The binder, an antibody Fv, covers a stretch of strand on its target, together with neighbouring loops and the edge of a helix. The target is a DUF1801 domain-containing protein from Methanobacteriales. All structures and effects on binding here are computed, and none has been measured.

Target sequence: MAERVKLDEYLGDYPRDIQILSRKLRDLILDIEPEFDEVIRWNNLTYGRGKMLMAIVIHKKHLNLEFANGRSLVESGFPLEGTGKNLRHLKILTEPDLESDLLRKIIKKIHRNRFK

Starting design: VH: DVQLQESGPSLVKPSQTLSLTCSVTGDSVSLGYWSWIRKFPGNRLEYMGFVDLDGDTFYNPSLKSRISITRDTSKNQYYLDLNSVTTEDTATYYCANEEGDYWGQGTLVTVSA VL: DIVLTQSPATLSVTPGNSVSLSCRASQSILKALHWYQQKSHESPRLLIKYSTRLESGIPSRFSGSGSGTDFTLSINSVETEDFGMYFCQQLFSKAETFGGGTKLEIK

Folding the sequences together gives this model.
Amino acid sequence: MAERVKLDEYLGDYPRDIQILSRKLRDLILDIEPEFDEVIRWNNLTYGRGKMLMAIVIHKKHLNLEFANGRSLVESGFPLEGTGKNLRHLKILTEPDLESDLLRKIIKKIHRNRFK
Amino acid sequence: DVQLQESGPSLVKPSQTLSLTCSVTGDSVSLGYWSWIRKFPGNRLEYMGFVDLDGDTFYNPSLKSRISITRDTSKNQYYLDLNSVTTEDTATYYCANEEGDYWGQGTLVTVSA
Amino acid sequence: DIVLTQSPATLSVTPGNSVSLSCRASQSILKALHWYQQKSHESPRLLIKYSTRLESGIPSRFSGSGSGTDFTLSINSVETEDFGMYFCQQLFSKAETFGGGTKLEIK
């Protein structure tokens, strides 16, 4: 089992709704990809195998789930946000956003591709 | 297999700009984060900054006004420019990948009149 | 800046003995710490990622531990090729920093 971040230590100063969203999003990622490494890098919860593949980026009132190969995901038909050349994200505002089939499909796509 | 290699001048005069190239093979500069690190005489390492997969940069605050990191994805290269150098910038300069498992050989740059 | 303090500055050891090298952070960095070895005229070589994760191709006599502010690199049964400099690096902040290094030398 890959070593896990102590979320209470990391999240302790954030608002309660952000903490709830962060825990649920993290649980979803690891349910789909239990083999992902989970680390704190650049003060973000970061997931991948060898390279950073996605990160939970906390904002004041929402989360962004950022994808390192986001341009490739958009080219595959996923409706991601972002203006960078490669980085894209999904915005997570509320708990219903976590129930999205889109979110699960993206995470599973990254699993099957590993990189690209 | 990933390989990084630094190139550029070994001698730079004070007040000039130090310019180095990192050539990358076996991986794409358009993916991941690409760093510059330097080692001073006396074995002190300093993280200088990175360019990310969008071409955005982060610079060590101690170098912020003097440093520029850029890339050319068509050549699979990224670059360091350090302006207004002094003898205190004499160091071995390294390029490195995101996780630090691949480093260039290092290139010694001496700043001297 | 997050300051990493490595101790001792120099460690003399007879081959076959075991050693521990210390890295202490000025604030909690959780497990966002790498260990490197650097021999004379060589580039740094990654040994340990994220405090405890042995890099592929690194001998199992190397191990890492710690979380928060106190970190240790252990070398069981030091071999002659292990002599050189050892550095820790924090990746908790984008303003990444290195420790001052520990020189491991033959006694």

Binder residues are marked VH or VL, and all others belong to the target. Numbering is sequential along each chain. Each round edits the current lead, initially the starting design, and is compared with it.

Round 1. Does VH E99Q damage binding to the target?

Prediction: It does; binding suffers. VH Glu99, in CDR-H3, forms a salt bridge with target Arg41. Glutamine is similar in size but uncharged, so the lost attraction may be responsible. The variant cannot be placed reliably, leaving its contacts unknown.

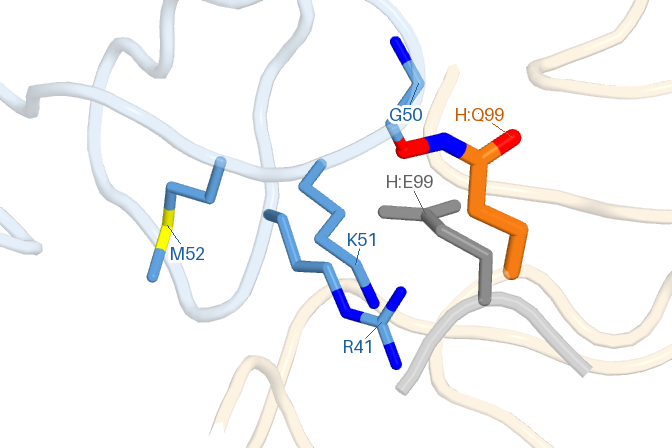
VH E99Q near target Arg41 and Met52, with the old side chain gray, the new one orange and target residues blue. Throughout, dashed lines are the polar contacts of just the one model drawn; the text goes by what most predictions agree on, which may be fewer bonds.

Round 2. What would you expect VL L30R to do to binding strength, if anything?

Prediction: Probably nothing, and the lead stays. VL Leu30, in CDR-L1, rests against Glu9, Tyr10 and Ile40. Arginine keeps the Tyr10 and Ile40 contacts, presumably through its long stem, and trades packing on Glu9 for a hydrogen bond to its backbone.

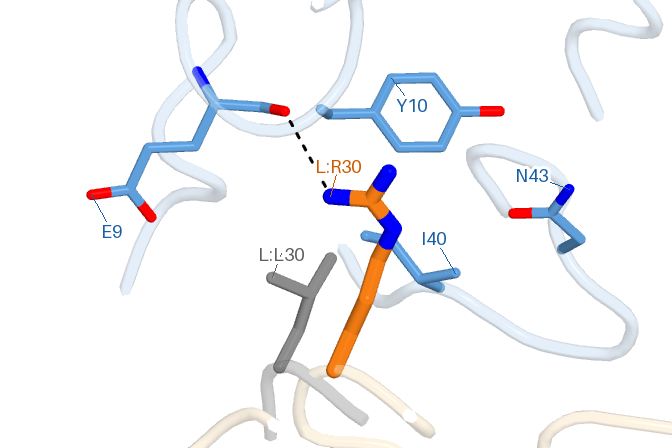
VL L30R beside target Glu9, Tyr10 and Ile40.

Round 3. Would dropping VH Y33G from the panel mean missing a better binder?

Prediction: No, drop it; binding declines sharply. VH Tyr33, in CDR-H1, lies against Trp42. Glycine removes the whole side chain and makes the backbone more flexible. Either could matter, but no dependable model of the complex emerges to show which.

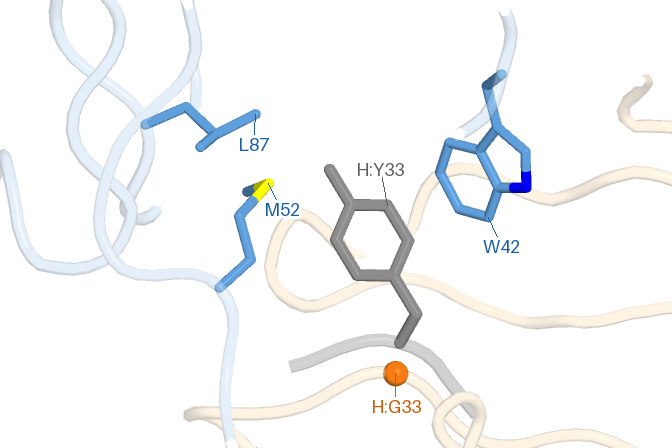
VH Y33G with target Trp42 and Met52.

Round 4. Would you expect VL T52S to destabilise the complex?

Prediction: No, stability likely stays the same, so the lead is unchanged. VL Thr52, in CDR-L2, hydrogen-bonds to Glu3. Serine makes the same bond, suggesting that threonine's extra methyl group contributes little.

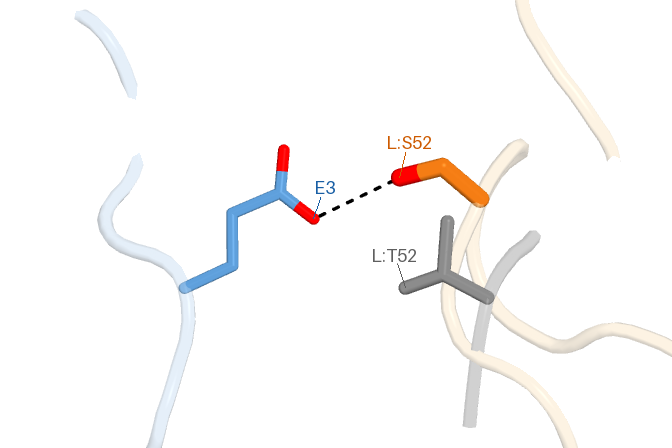
VL T52S next to target Glu3.

Round 5. How do VH D27E and VL L91F together affect the thermodynamic favourability of binding?

Prediction: It goes up, and both edits enter the current lead. In CDR-H1, VH Glu27 keeps aspartate's salt bridge to Lys51. In CDR-L3, VL Phe91 packs against Arg41 and bonds backbone to backbone with Trp42, as leucine did.

Nearby, VH Glu98 takes over the Arg41 salt bridge from VH Glu99 and settles against Trp42, while giving up its bond to the Met52 backbone. An aromatic ring can suit arginine's flat charged group, but neither edit can be credited alone.

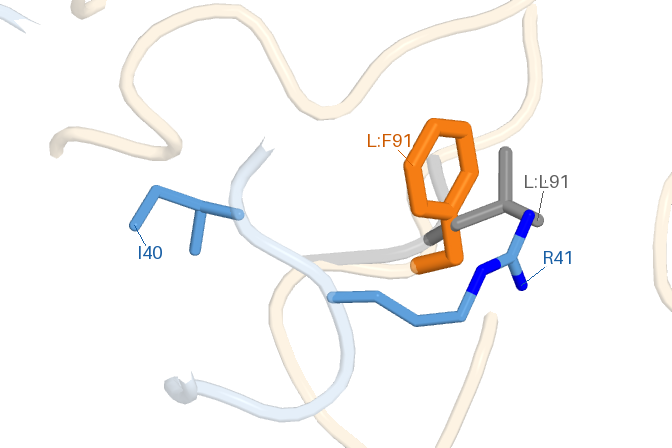
VL L91F by target Ile40 and Arg41.

Round 6. Does combining VH D54S with VL F92W weaken or strengthen association with the target?

Prediction: It weakens it. VH Asp54, in CDR-H2, hydrogen-bonds to the backbone of Lys85, Asn86 and Leu87, whereas serine only touches Gly84 and Leu87. In CDR-L3, VL Trp92 keeps phenylalanine's packing on Ile40 and Asn43 and reaches Tyr10, but loses the backbone bond to Trp42. Either edit could be responsible.

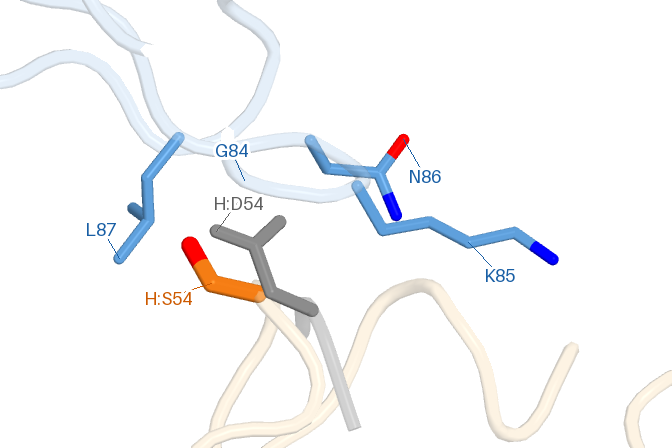
VH D54S at the target loop from Gly84 to Leu87.

Round 7. Does VH Y33F harm binding?

Prediction: It does, severely. Phenylalanine lies against Trp42 and Met52 just as VH Tyr33 does in the lead, so the contacts do not explain the drop. Taken with the glycine result, this suggests that the whole tyrosine matters, including its hydroxyl.

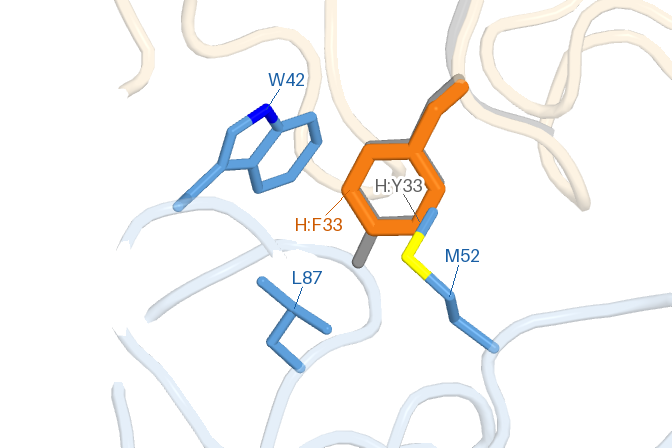
VH Y33F alongside target Trp42 and Met52.

Round 8. What effect, if any, would you expect VL F91W to have on binding strength?

Prediction: It probably weakens it. Tryptophan retains both the Arg41 packing and the Trp42 backbone bond of VL Phe91. The larger ring may fit less comfortably, although the contacts reveal no cause.

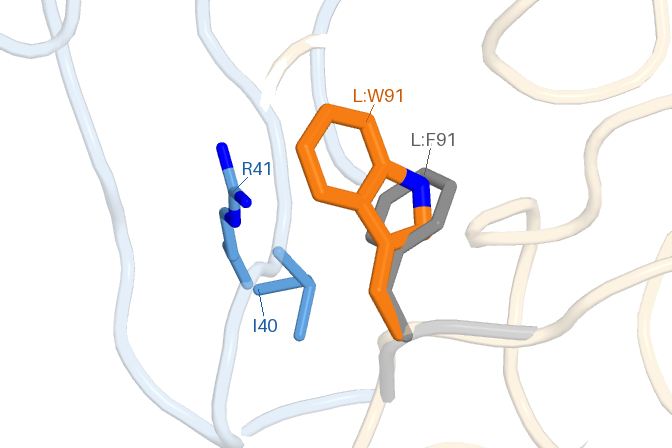
VL F91W with target Ile40 and Arg41.

Round 9. If VL F92D were left off the panel, would a better binder be missed?

Prediction: No; binding falls steeply. VL Phe92 covers Ile40 and Asn43 while its backbone pairs with Trp42 and Asn43. A short, negative side chain is plausibly a poor neighbour for nonpolar Ile40, but the variant's placement is too uncertain to tell.

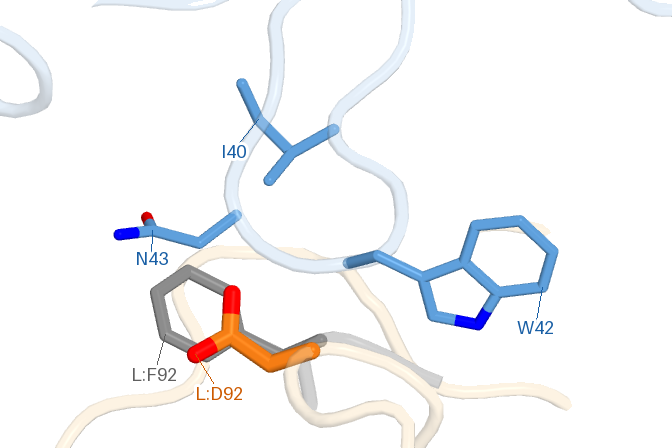
VL F92D near target Ile40, Trp42 and Asn43.

Round 10. Would VL K31N make the complex less stable?

Prediction: No, the complex is likely much more stable, and this becomes the current lead. VL Lys31, in CDR-L1, forms a salt bridge with Glu3. Asparagine instead hydrogen-bonds to the backbone of Glu38 and Ile40 and packs against Val39. Its amide can both donate and accept hydrogen bonds, which suits an exposed strand edge.

Around it, VL Tyr50 gains contact with Asp37 and VL Phe91 with Val39, though VL Glu96 loses its salt bridge to Arg41. A closer fit along the strand seems to outweigh the lost charge pairs.

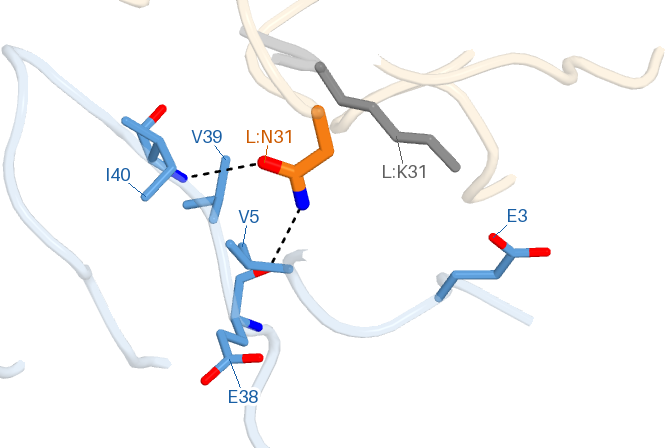
VL K31N among target Glu3, Glu38, Val39 and Ile40.

Round 11. What happens to the favourability of binding with VL F92K?

Prediction: It rises, and the edit is carried forward. VL Lys92 preserves phenylalanine's packing on Ile40 and its backbone bonds to Trp42 and Asn43, and adds a further hydrogen bond to Asn43. A long nonpolar stem with a polar tip may suit this mixed surface, and a ring is apparently unnecessary.

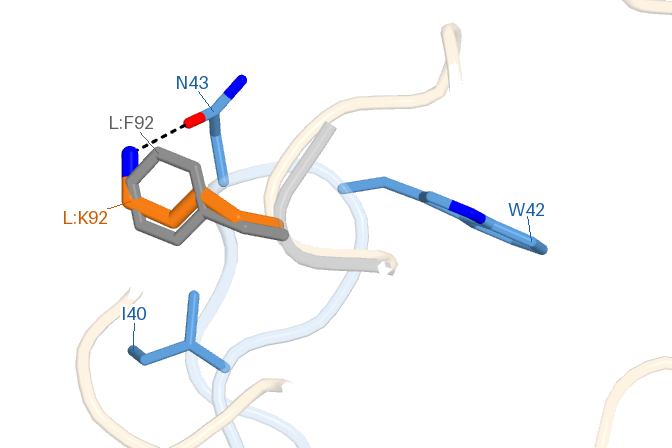
VL F92K beside target Ile40, Trp42 and Asn43.

Round 12. Does VH D54F weaken or strengthen the association?

Prediction: It weakens it greatly. Phenylalanine touches Asn86 and Leu87 but cannot replace aspartate's hydrogen bonds to the loop backbone. Neighbouring VH Leu53 also loses its hold on Asn86 and Leu87, and VH Tyr33 loses Met52. A compact carboxylate appears to anchor this loop in a way a bulky ring cannot.

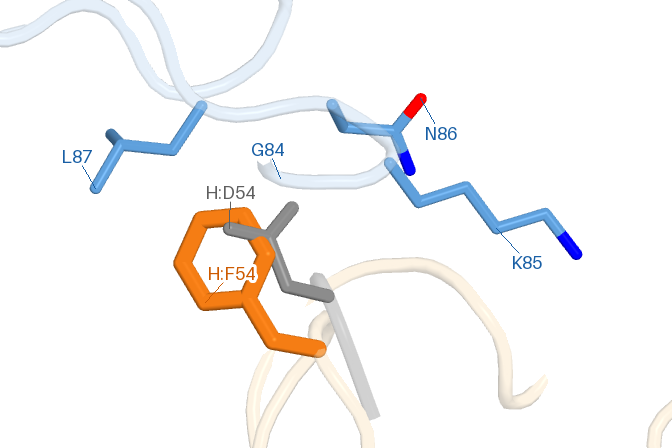
VH D54F against target Gly84, Lys85, Asn86 and Leu87.

Round 13. Is VL K94F damaging to binding?

Prediction: It is; binding suffers badly. VL Lys94, in CDR-L3, lies against Trp42, which phenylalanine only grazes. Lysine's flexible chain can follow an indole face, and its positive charge is attracted to aromatic rings, so the replacement may forfeit both advantages.

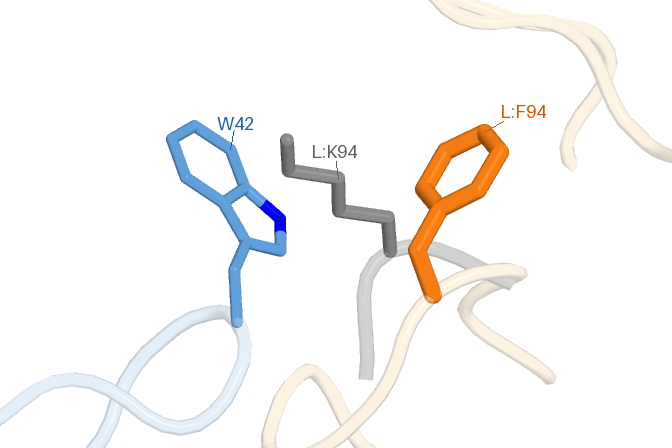
VL K94F next to target Trp42.

Round 14. What, if anything, should VL K92Q do to the strength of binding?

Prediction: Probably weaken it. Glutamine reproduces lysine's contacts with Ile40, Trp42 and Asn43, so the extra hydrogen bond alone seems not to explain lysine's advantage. Elsewhere, the salt bridge from VH Glu99 to Arg41, present again in the lead, disappears. Lysine's charge or reach may matter, which would also fit the aspartate result.

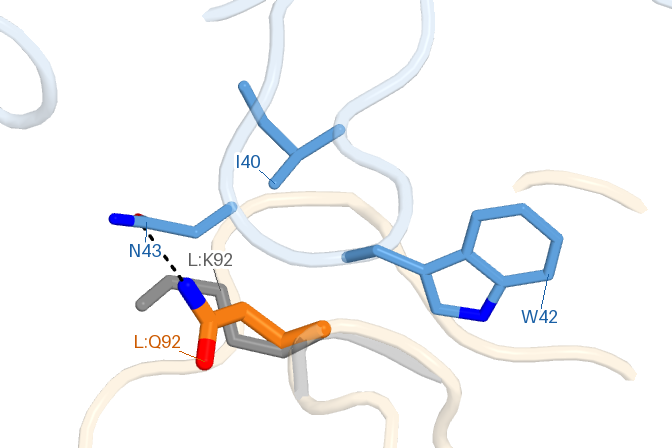
VL K92Q with target Ile40, Trp42 and Asn43.

Round 15. Would setting VL S28L aside mean overlooking a better binder?

Prediction: No, it binds about the same, and serine stays. VL Ser28, in CDR-L1, hydrogen-bonds to Glu9 on the helix. Leucine packs against that residue instead, in what looks like an even exchange.

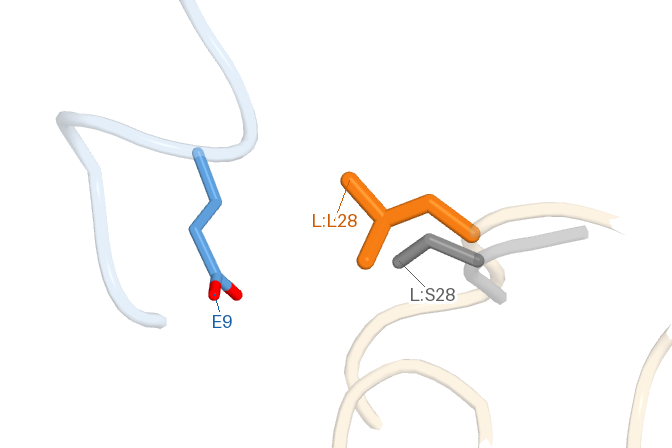
VL S28L by target Glu9.

Round 16. Do you expect VL S28Y to destabilise the complex?

Prediction: Yes, the complex is likely destabilised. Tyrosine hydrogen-bonds to Glu9 as serine does and packs against it too, while VL Thr52 gains contact with Glu3. These gains leave the decline unexplained, a reminder that more contacts need not mean tighter predicted binding.

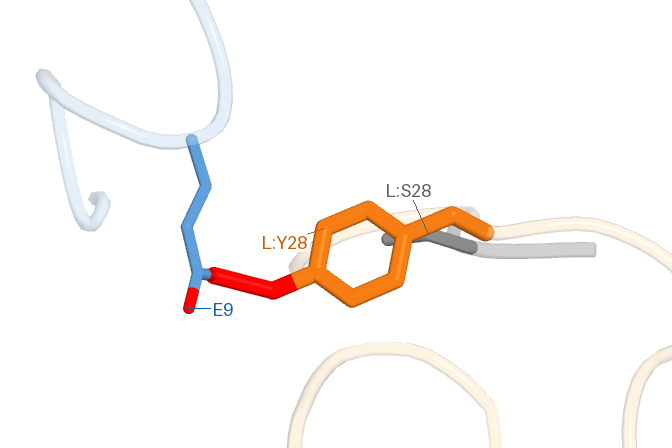
VL S28Y near target Glu9.

Round 17. How is the thermodynamic favourability of binding affected by VL F91D?

Prediction: It goes down a long way. Aspartate keeps the Trp42 backbone bond but loses phenylalanine's packing on Val39 and Arg41, and forms no salt bridge with that arginine. VL Asn31 also lets go of Glu38 and Val39. Alongside the tryptophan result, this points to a need for nonpolar bulk of a particular size.

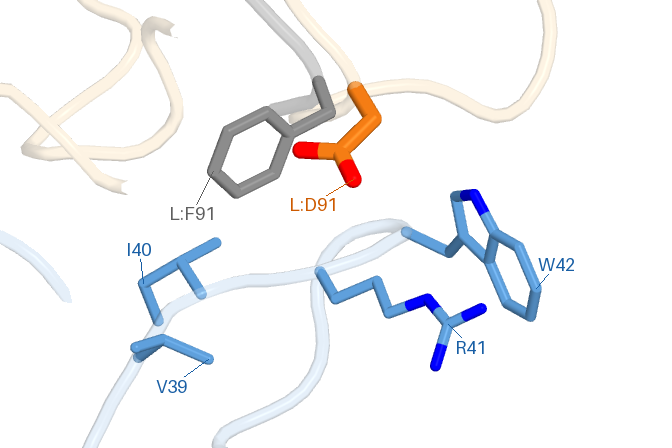
VL F91D among target Val39, Arg41 and Trp42.

Round 18. Do VH L53I and VL S28L together weaken or strengthen the association?

Prediction: They do neither, and the lead is retained. In CDR-H2, VH Ile53 keeps leucine's packing on Ala68 and Leu87 and its backbone bond to Asn86, which it now also packs against. VL Leu28 again swaps the Glu9 hydrogen bond for packing, and VL Asn31 loses contact with Val39. Since VL S28L alone made little difference, isoleucine is probably tolerated too.

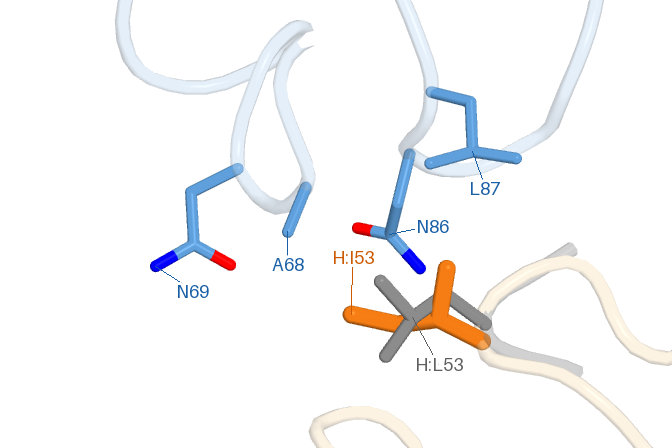
VH L53I with target Ala68, Asn86 and Leu87.

The best design overall is the lead from round 11, carrying VH D27E and VL K31N, L91F and F92K. Its modelled interface is confident, and it is predicted to bind far better than the starting design.

Final design: VH: DVQLQESGPSLVKPSQTLSLTCSVTGESVSLGYWSWIRKFPGNRLEYMGFVDLDGDTFYNPSLKSRISITRDTSKNQYYLDLNSVTTEDTATYYCANEEGDYWGQGTLVTVSA VL: DIVLTQSPATLSVTPGNSVSLSCRASQSILNALHWYQQKSHESPRLLIKYSTRLESGIPSRFSGSGSGTDFTLSINSVETEDFGMYFCQQFKSKAETFGGGTKLEIK

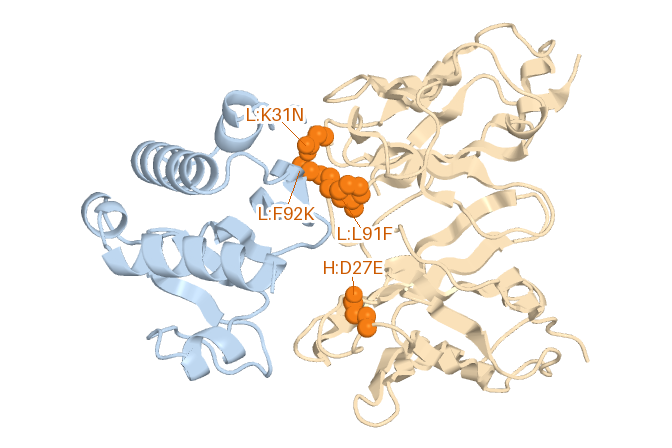
The whole final complex, with the target pale blue, the binder pale orange and side chains that differ from the start as orange spheres.

The predictions favor a binder that grips the target from Glu38 to Asn43 through backbone hydrogen bonds and close packing. That means a small amide at VL 31, phenylalanine rather than tryptophan or aspartate at VL 91, and a long, positive lysine at VL 92. Trp42 is best flanked by tyrosine at VH 33 and lysine at VL 94, and Arg41 by glutamates at VH 98 and 99. The loop from Gly84 to Leu87 calls for aspartate at VH 54 to bond with its backbone, beside a branched nonpolar residue at VH 53.

There is more freedom near Glu3 and Glu9, where serine at VL 52, arginine at VL 30 and leucine at VL 28 each leave predicted binding about the same. The changes to avoid are trimming VH Tyr33, neutralising VH Glu99, placing aspartate at VL 91 or 92, and putting aromatic rings at VH 54, VL 94 or VL 28.